A nanobody against UPF0235 protein MSMEG_3845

The starting design is a 121-residue nanobody (VHH) that sits on UPF0235 protein MSMEG_3845, from Mycolicibacterium smegmatis, mainly through its CDR3 loop. Structures and outcomes alike are computed, with no assay behind them. Numbering runs sequentially along each chain and follows no antibody scheme.

Target sequence: MSETVVVRVKPGSRKGPLVETADDGTLTIYVQERAVDGKANAAVTKLLAAHLGVPPSRVELASGATARLKRFRIS

Starting design: QVQLQESGGGLVQAGGSLRLSCAASGRFSSIFKMGWYRQAPGKERELVATITSGGRTNYADSVRGRFTIARDNAKNTVYLQMNSLNPEDTAVYYCNALIIPSEYKALMEYWGQGTQVTVSS

CDR3 lies along the target's N-terminal strand, with binder M108 against target E3, T4 and V5, and binder E109 and Y110 making polar contacts alongside. Binder Y104 rests on target L52 and V54, while F32 in CDR1 meets target D24. Each variant changes the parent sequence, meaning the best binder so far.

For the binder carrying A106→W, predicted association is strongly disfavored relative to the parent sequence. This CDR3 alanine sits against L27 in a target strand, and with tryptophan there the binder cannot be placed reliably. The indole ring probably needs more room than the spot offers.

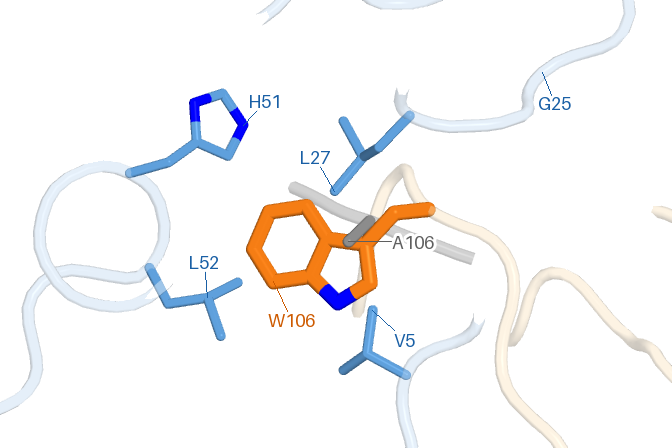
A106→W near target V5, L27 and L52, with the old side chain gray, the new one orange and target residues blue. Here and below, any dashes link polar atoms that lie close in one sampled model; a bond that most other predictions lack is treated as absent in the text.

L107→M/E109→K, both in CDR3, is predicted to hurt binding. Binder L107 contacts target G25 and shares a backbone hydrogen bond with it, while E109 pairs its backbone with target T4 and forms a salt bridge with target R71. The variant has no dependable pose. A lysine facing arginine would turn attraction into repulsion, though the two changes cannot be separated.

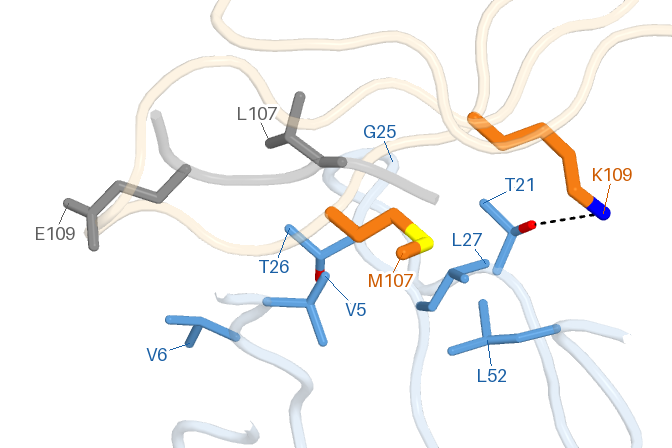
L107→M/E109→K with target V6, G25, T26 and L27.

With F32→N, the computed outcome is positive for binding. The CDR1 phenylalanine lies against D24 in a target loop, whereas asparagine only grazes it. No new bond explains the gain, but a small polar group may suit an acidic neighbor better than a hydrophobic ring does. N32 joins the parent sequence.

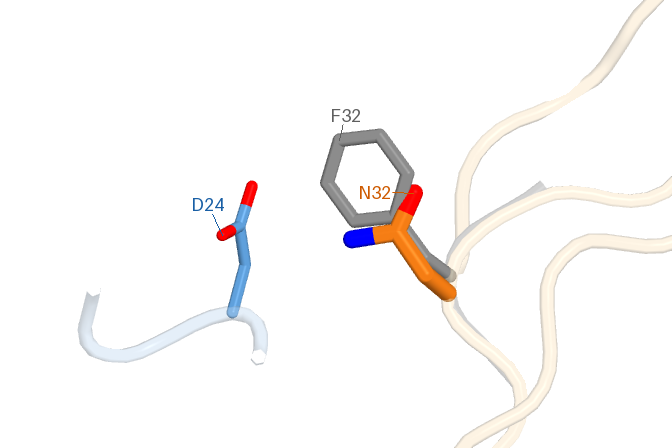
F32→N beside target D24.

The predicted verdict on Y104→N/Y110→F is strongly destabilizing for binding. In the parent, binder Y104 covers target L52 and V54 and hydrogen-bonds to target R58, while Y110 both leans on and hydrogen-bonds to target E3. The variant gives no trustworthy complex. Removing a ring from one site and a hydroxyl from the other may weaken CDR3's hold at both.

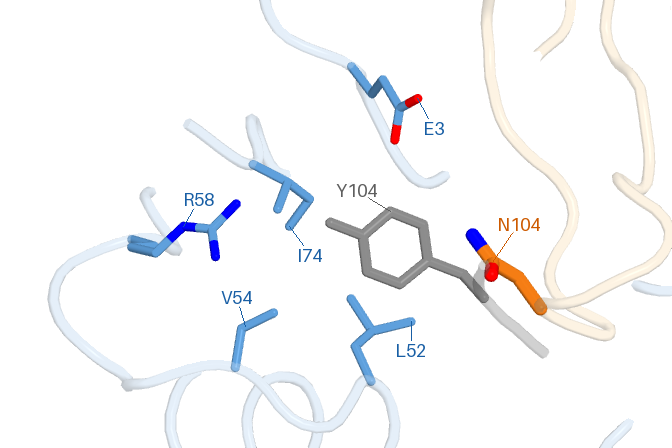
Y104→N with target L52, V54 and R58.

With L107→I, modelled association is less favorable than in the parent sequence. Isoleucine keeps both the packing and the backbone hydrogen bond with target G25, so the contacts do not explain the drop. Branching next to the backbone may fit this stretch less well.

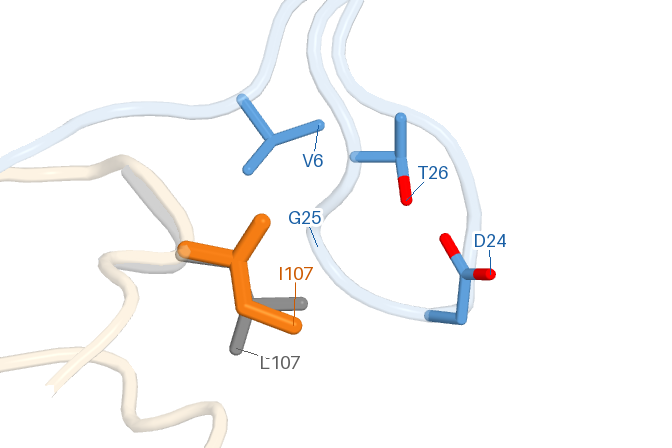
L107→I with target V6, G25 and T26.

Y104→L/Y110→F is expected to weaken binding. Binder L104 still reaches target L52 but loses V54 and the bond to R58, and F110 rests on target E3 without hydrogen-bonding to it. Binder L107 gains a backbone bond to target V6. The loss is milder than with Y104→N/Y110→F, which suggests that leucine preserves some useful hydrophobic cover that asparagine cannot.

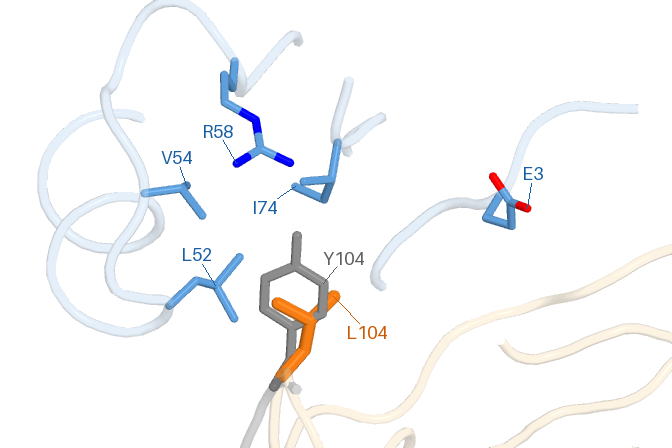
Y104→L with target L52, V54 and R58.

The computed result for M108→K is sharply negative for binding. The methionine lies along target E3, T4 and V5, and with lysine no convincing pose emerges. Although acidic E3 is close, the side chain probably occupies a nonpolar environment where burying a charge is costly.

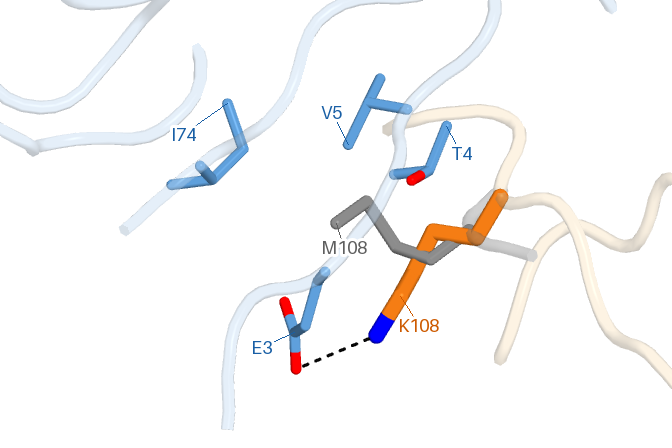
M108→K with target E3, T4, V5 and I74.

Y104→S is predicted to destabilize the complex. Serine makes no lasting contact, giving up the tyrosine's hold on target L52, V54 and R58. Binder L107 also trades target G25 for a backbone bond to V6, and binder N32 bonds to the backbone of target D24. As a single change, this supports a role for the large side chain at 104.

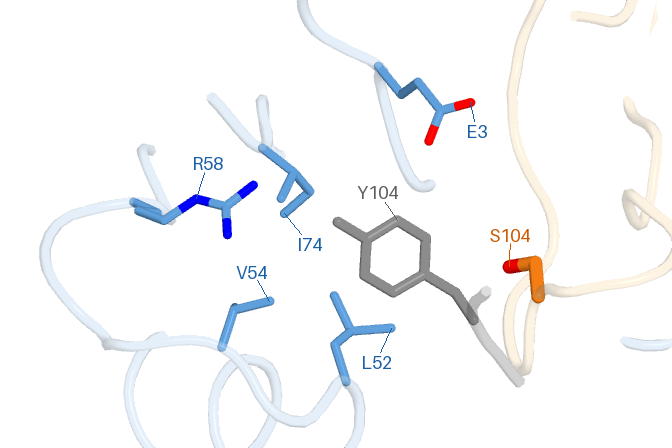
Y104→S with target L52, V54 and R58.

For the binder carrying M108→F, predicted association is strongly favored over the parent sequence. Phenylalanine keeps the contacts with target E3, T4 and V5 and extends to L52 and I74. Binder L107 adds a backbone bond to target V6, and E109 packs against target R71. The ring appears to fill a hydrophobic pocket between strands and helix that methionine only partly occupies. F108 is carried forward.

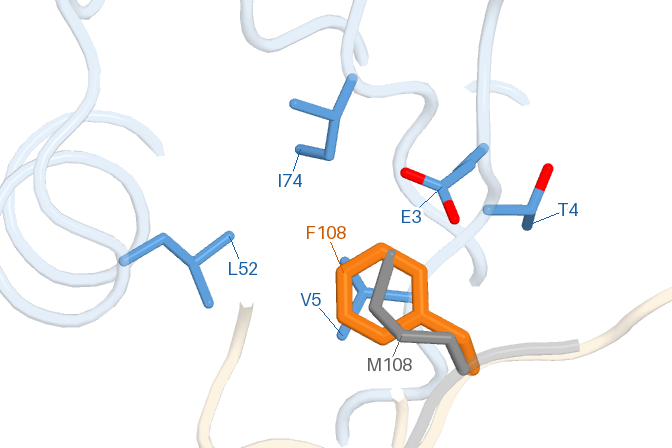
M108→F with target V5, L52 and I74.

F108→W is predicted to hurt binding badly. Tryptophan still touches target E3, T4, V5 and I74 but loses L52, and neighboring binder Y110 loses its hydrogen bond to E3. The larger ring system probably cannot seat in the same way and disturbs the residues around it.

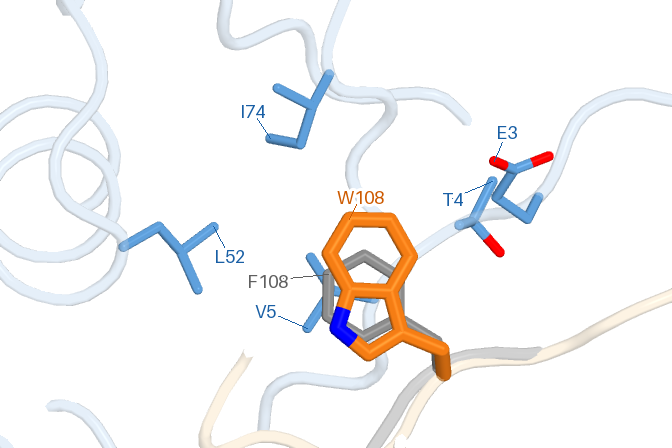
F108→W with target V5, L52 and I74.

Against the parent sequence, N32→T/F108→L computes as strongly negative for binding. Binder T32 brushes target D24 much as asparagine does. L108 keeps target E3, T4 and V5 but falls short of L52 and I74, although binder Y104 now reaches I74. A less completely filled pocket is the likelier cause, but threonine may contribute.

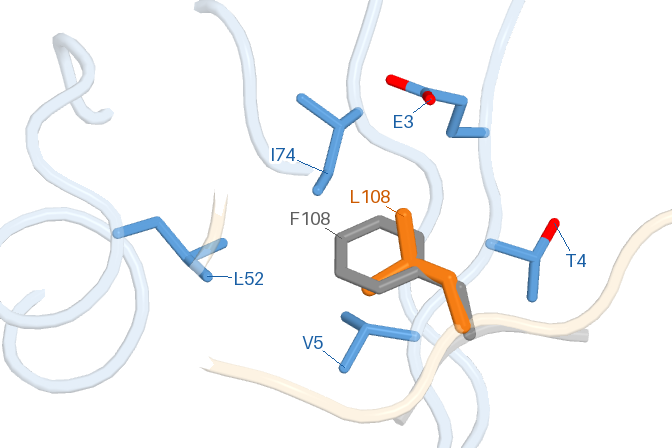
F108→L with target V5, L52 and I74.

The modelled verdict on I99→L/P101→N is stabilizing for binding. Neither CDR3 position has a persistent target contact in the parent. L99 still has none, but N101 hydrogen-bonds to target E3, and binder E103 no longer sits near that like charge. Binder N32 bonds to the backbone of target D24 and L107 packs against target V6, while binder K105 loses a backbone bond to target H51. An amide suits E3, and removing proline may let the loop settle, but neither change is tested alone. Both enter the parent sequence.

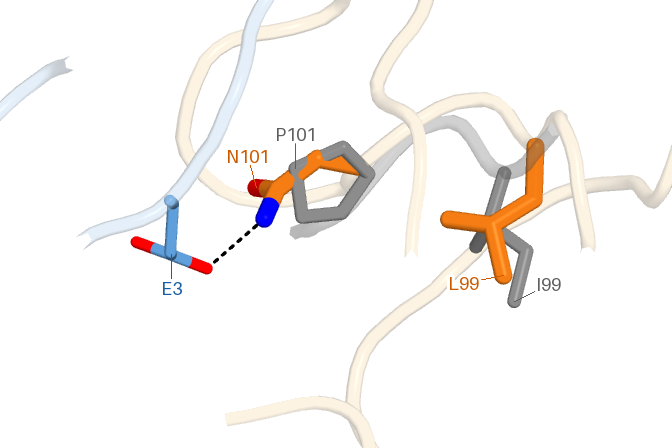
I99→L/P101→N with target E3.

With Y110→P, predicted association falls far below that of the parent sequence. The tyrosine's packing and hydrogen bond with target E3 disappear, leaving proline in faint contact with target S2. Proline also restricts the backbone right beside the segment that pairs with the target strand, which may add to the cost.

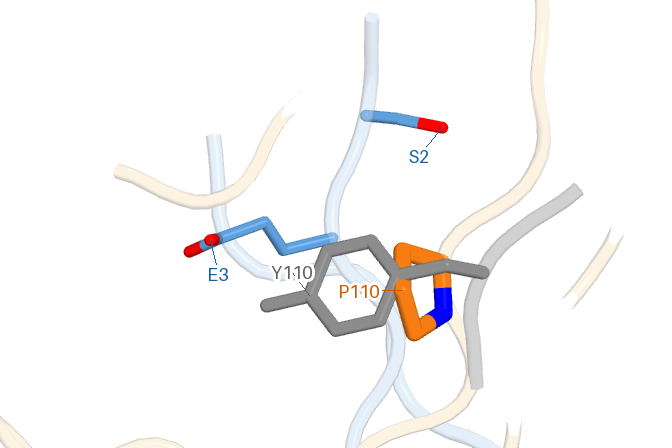
Y110→P with target S2 and E3.

N32→Y/A106→S is expected to weaken binding greatly. Binder Y32 lies against target D24 in place of the asparagine's hydrogen bond. S106 exchanges alanine's packing on target L27 for glancing contacts with V5, G25, L27, H51 and L52. The pose shifts, and binder Y104 loses target V54. Either a ring back at 32 or a hydroxyl in the largely nonpolar spot at 106 could be responsible.

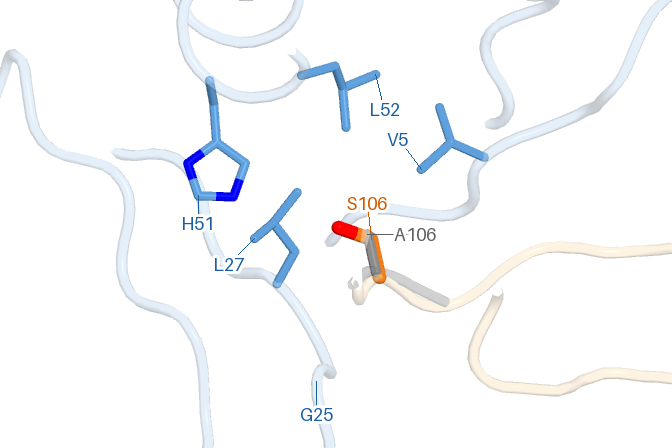
A106→S with target V5, G25, L27, H51 and L52.

The computed effect of L107→G is negative for binding. Glycine keeps the backbone bond to target V6 but lacks the side chain that covers V6 and T26. Contacts shift elsewhere too, including loss of binder N101's bond to target E3. Leucine seems to supply both packing and a steadier loop.

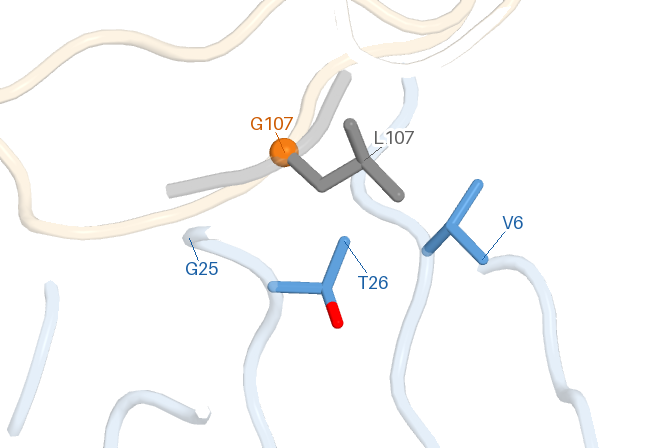
L107→G with target V6, G25 and T26.

A106→Q/E109→T is predicted to be highly destabilizing, and its pose is too uncertain to interpret. Glutamine puts a longer, polar side chain where binder A106 meets target L27. Threonine could in principle keep the backbone bond to target T4, but cannot form E109's salt bridge with target R71. Either change could account for the loss.

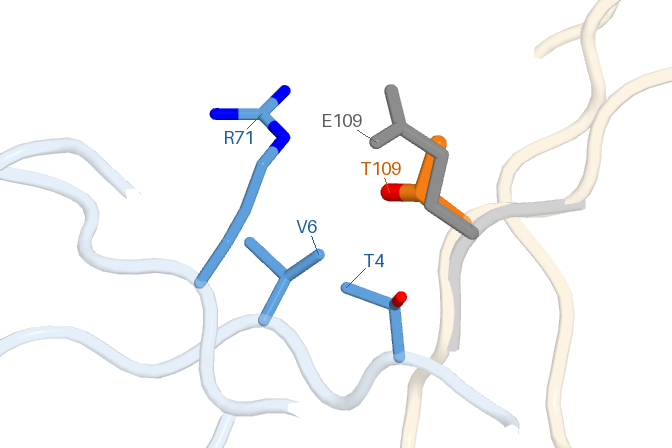
E109→T, laid onto the parent's pose, with target T4, V6 and R71.

For the binder carrying S102→A, predicted association is on par with the parent sequence. Neither serine nor alanine holds a contact with the target at this CDR3 position, so the hydroxyl appears dispensable. The parent keeps S102.

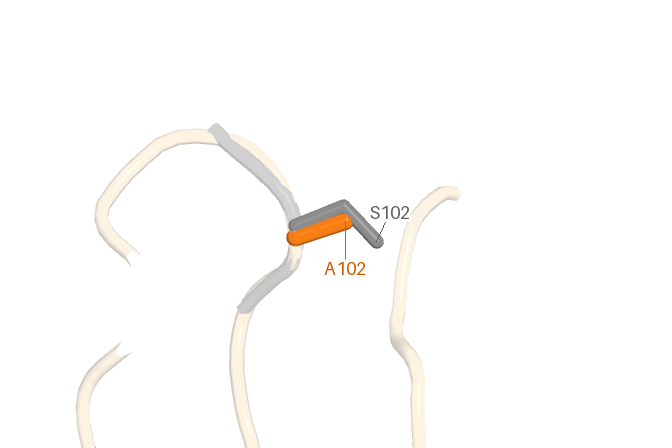
S102→A, with no target residue close enough to be drawn.

N32→T/Y110→M is predicted to hurt binding severely. Binder T32 loses the bond to the backbone of target D24. M110 still lies on target E3 but cannot replace the tyrosine's hydrogen bond, and binder N101 lets go of E3 too. New backbone bonds, from binder L107 to target G25 and binder W111 to target S2, apparently do not compensate. The share of each change is unresolved.

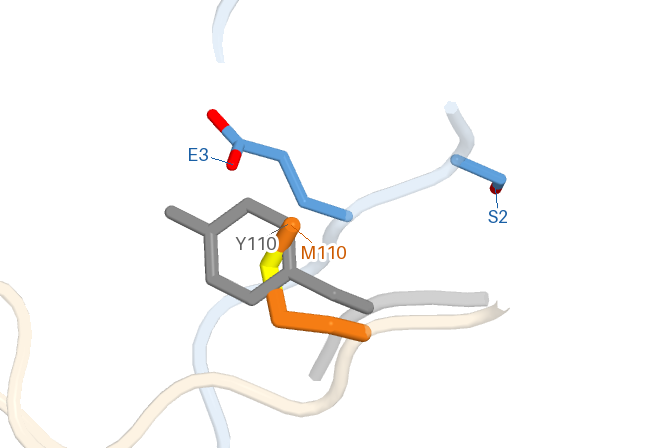
Y110→M with target S2 and E3.

The best design overall carries F32→N/I99→L/P101→N/M108→F. It is predicted to bind far better than the starting design, with a confidently modelled interface.

Final design: QVQLQESGGGLVQAGGSLRLSCAASGRFSSINKMGWYRQAPGKERELVATITSGGRTNYADSVRGRFTIARDNAKNTVYLQMNSLNPEDTAVYYCNALLINSEYKALFEYWGQGTQVTVSS

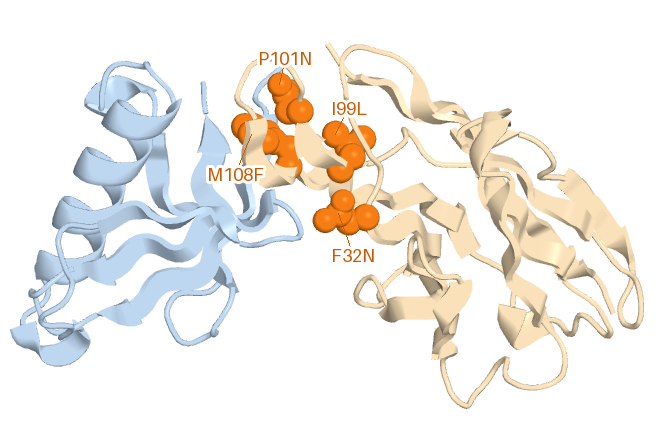
The final complex, with the target pale blue, the binder pale orange and side chains that differ from the start as orange spheres.

For this target, the predictions favor a CDR3 that pairs with the N-terminal strand, through backbone bonds from binder 107 to target V6 and binder 109 to target T4. Between them, binder 108 does best as phenylalanine, reaching toward target V5 and I74. Methionine is predicted to bind less well there, lysine and tryptophan fare poorly, and so does leucine in its one paired trial. Around that anchor, the models favor tyrosine at 104 over target L52 and V54, a small nonpolar alanine at 106 against target L27, and leucine at 107 over target V6 and T26.

At the polar edges, the predictions favor hydrogen-bond donors for target E3, namely binder Y110 and N101, and asparagine at 32 beside target D24. They also favor keeping glutamate at 109 opposite target R71, though the evidence for 101 and 109 comes only from paired changes. Position 102 tolerates alanine. The changes to avoid, by these predictions, are bulk at 106, a charged or oversized side chain at 108, a smaller one at 104, isoleucine or glycine at 107, and proline at 110.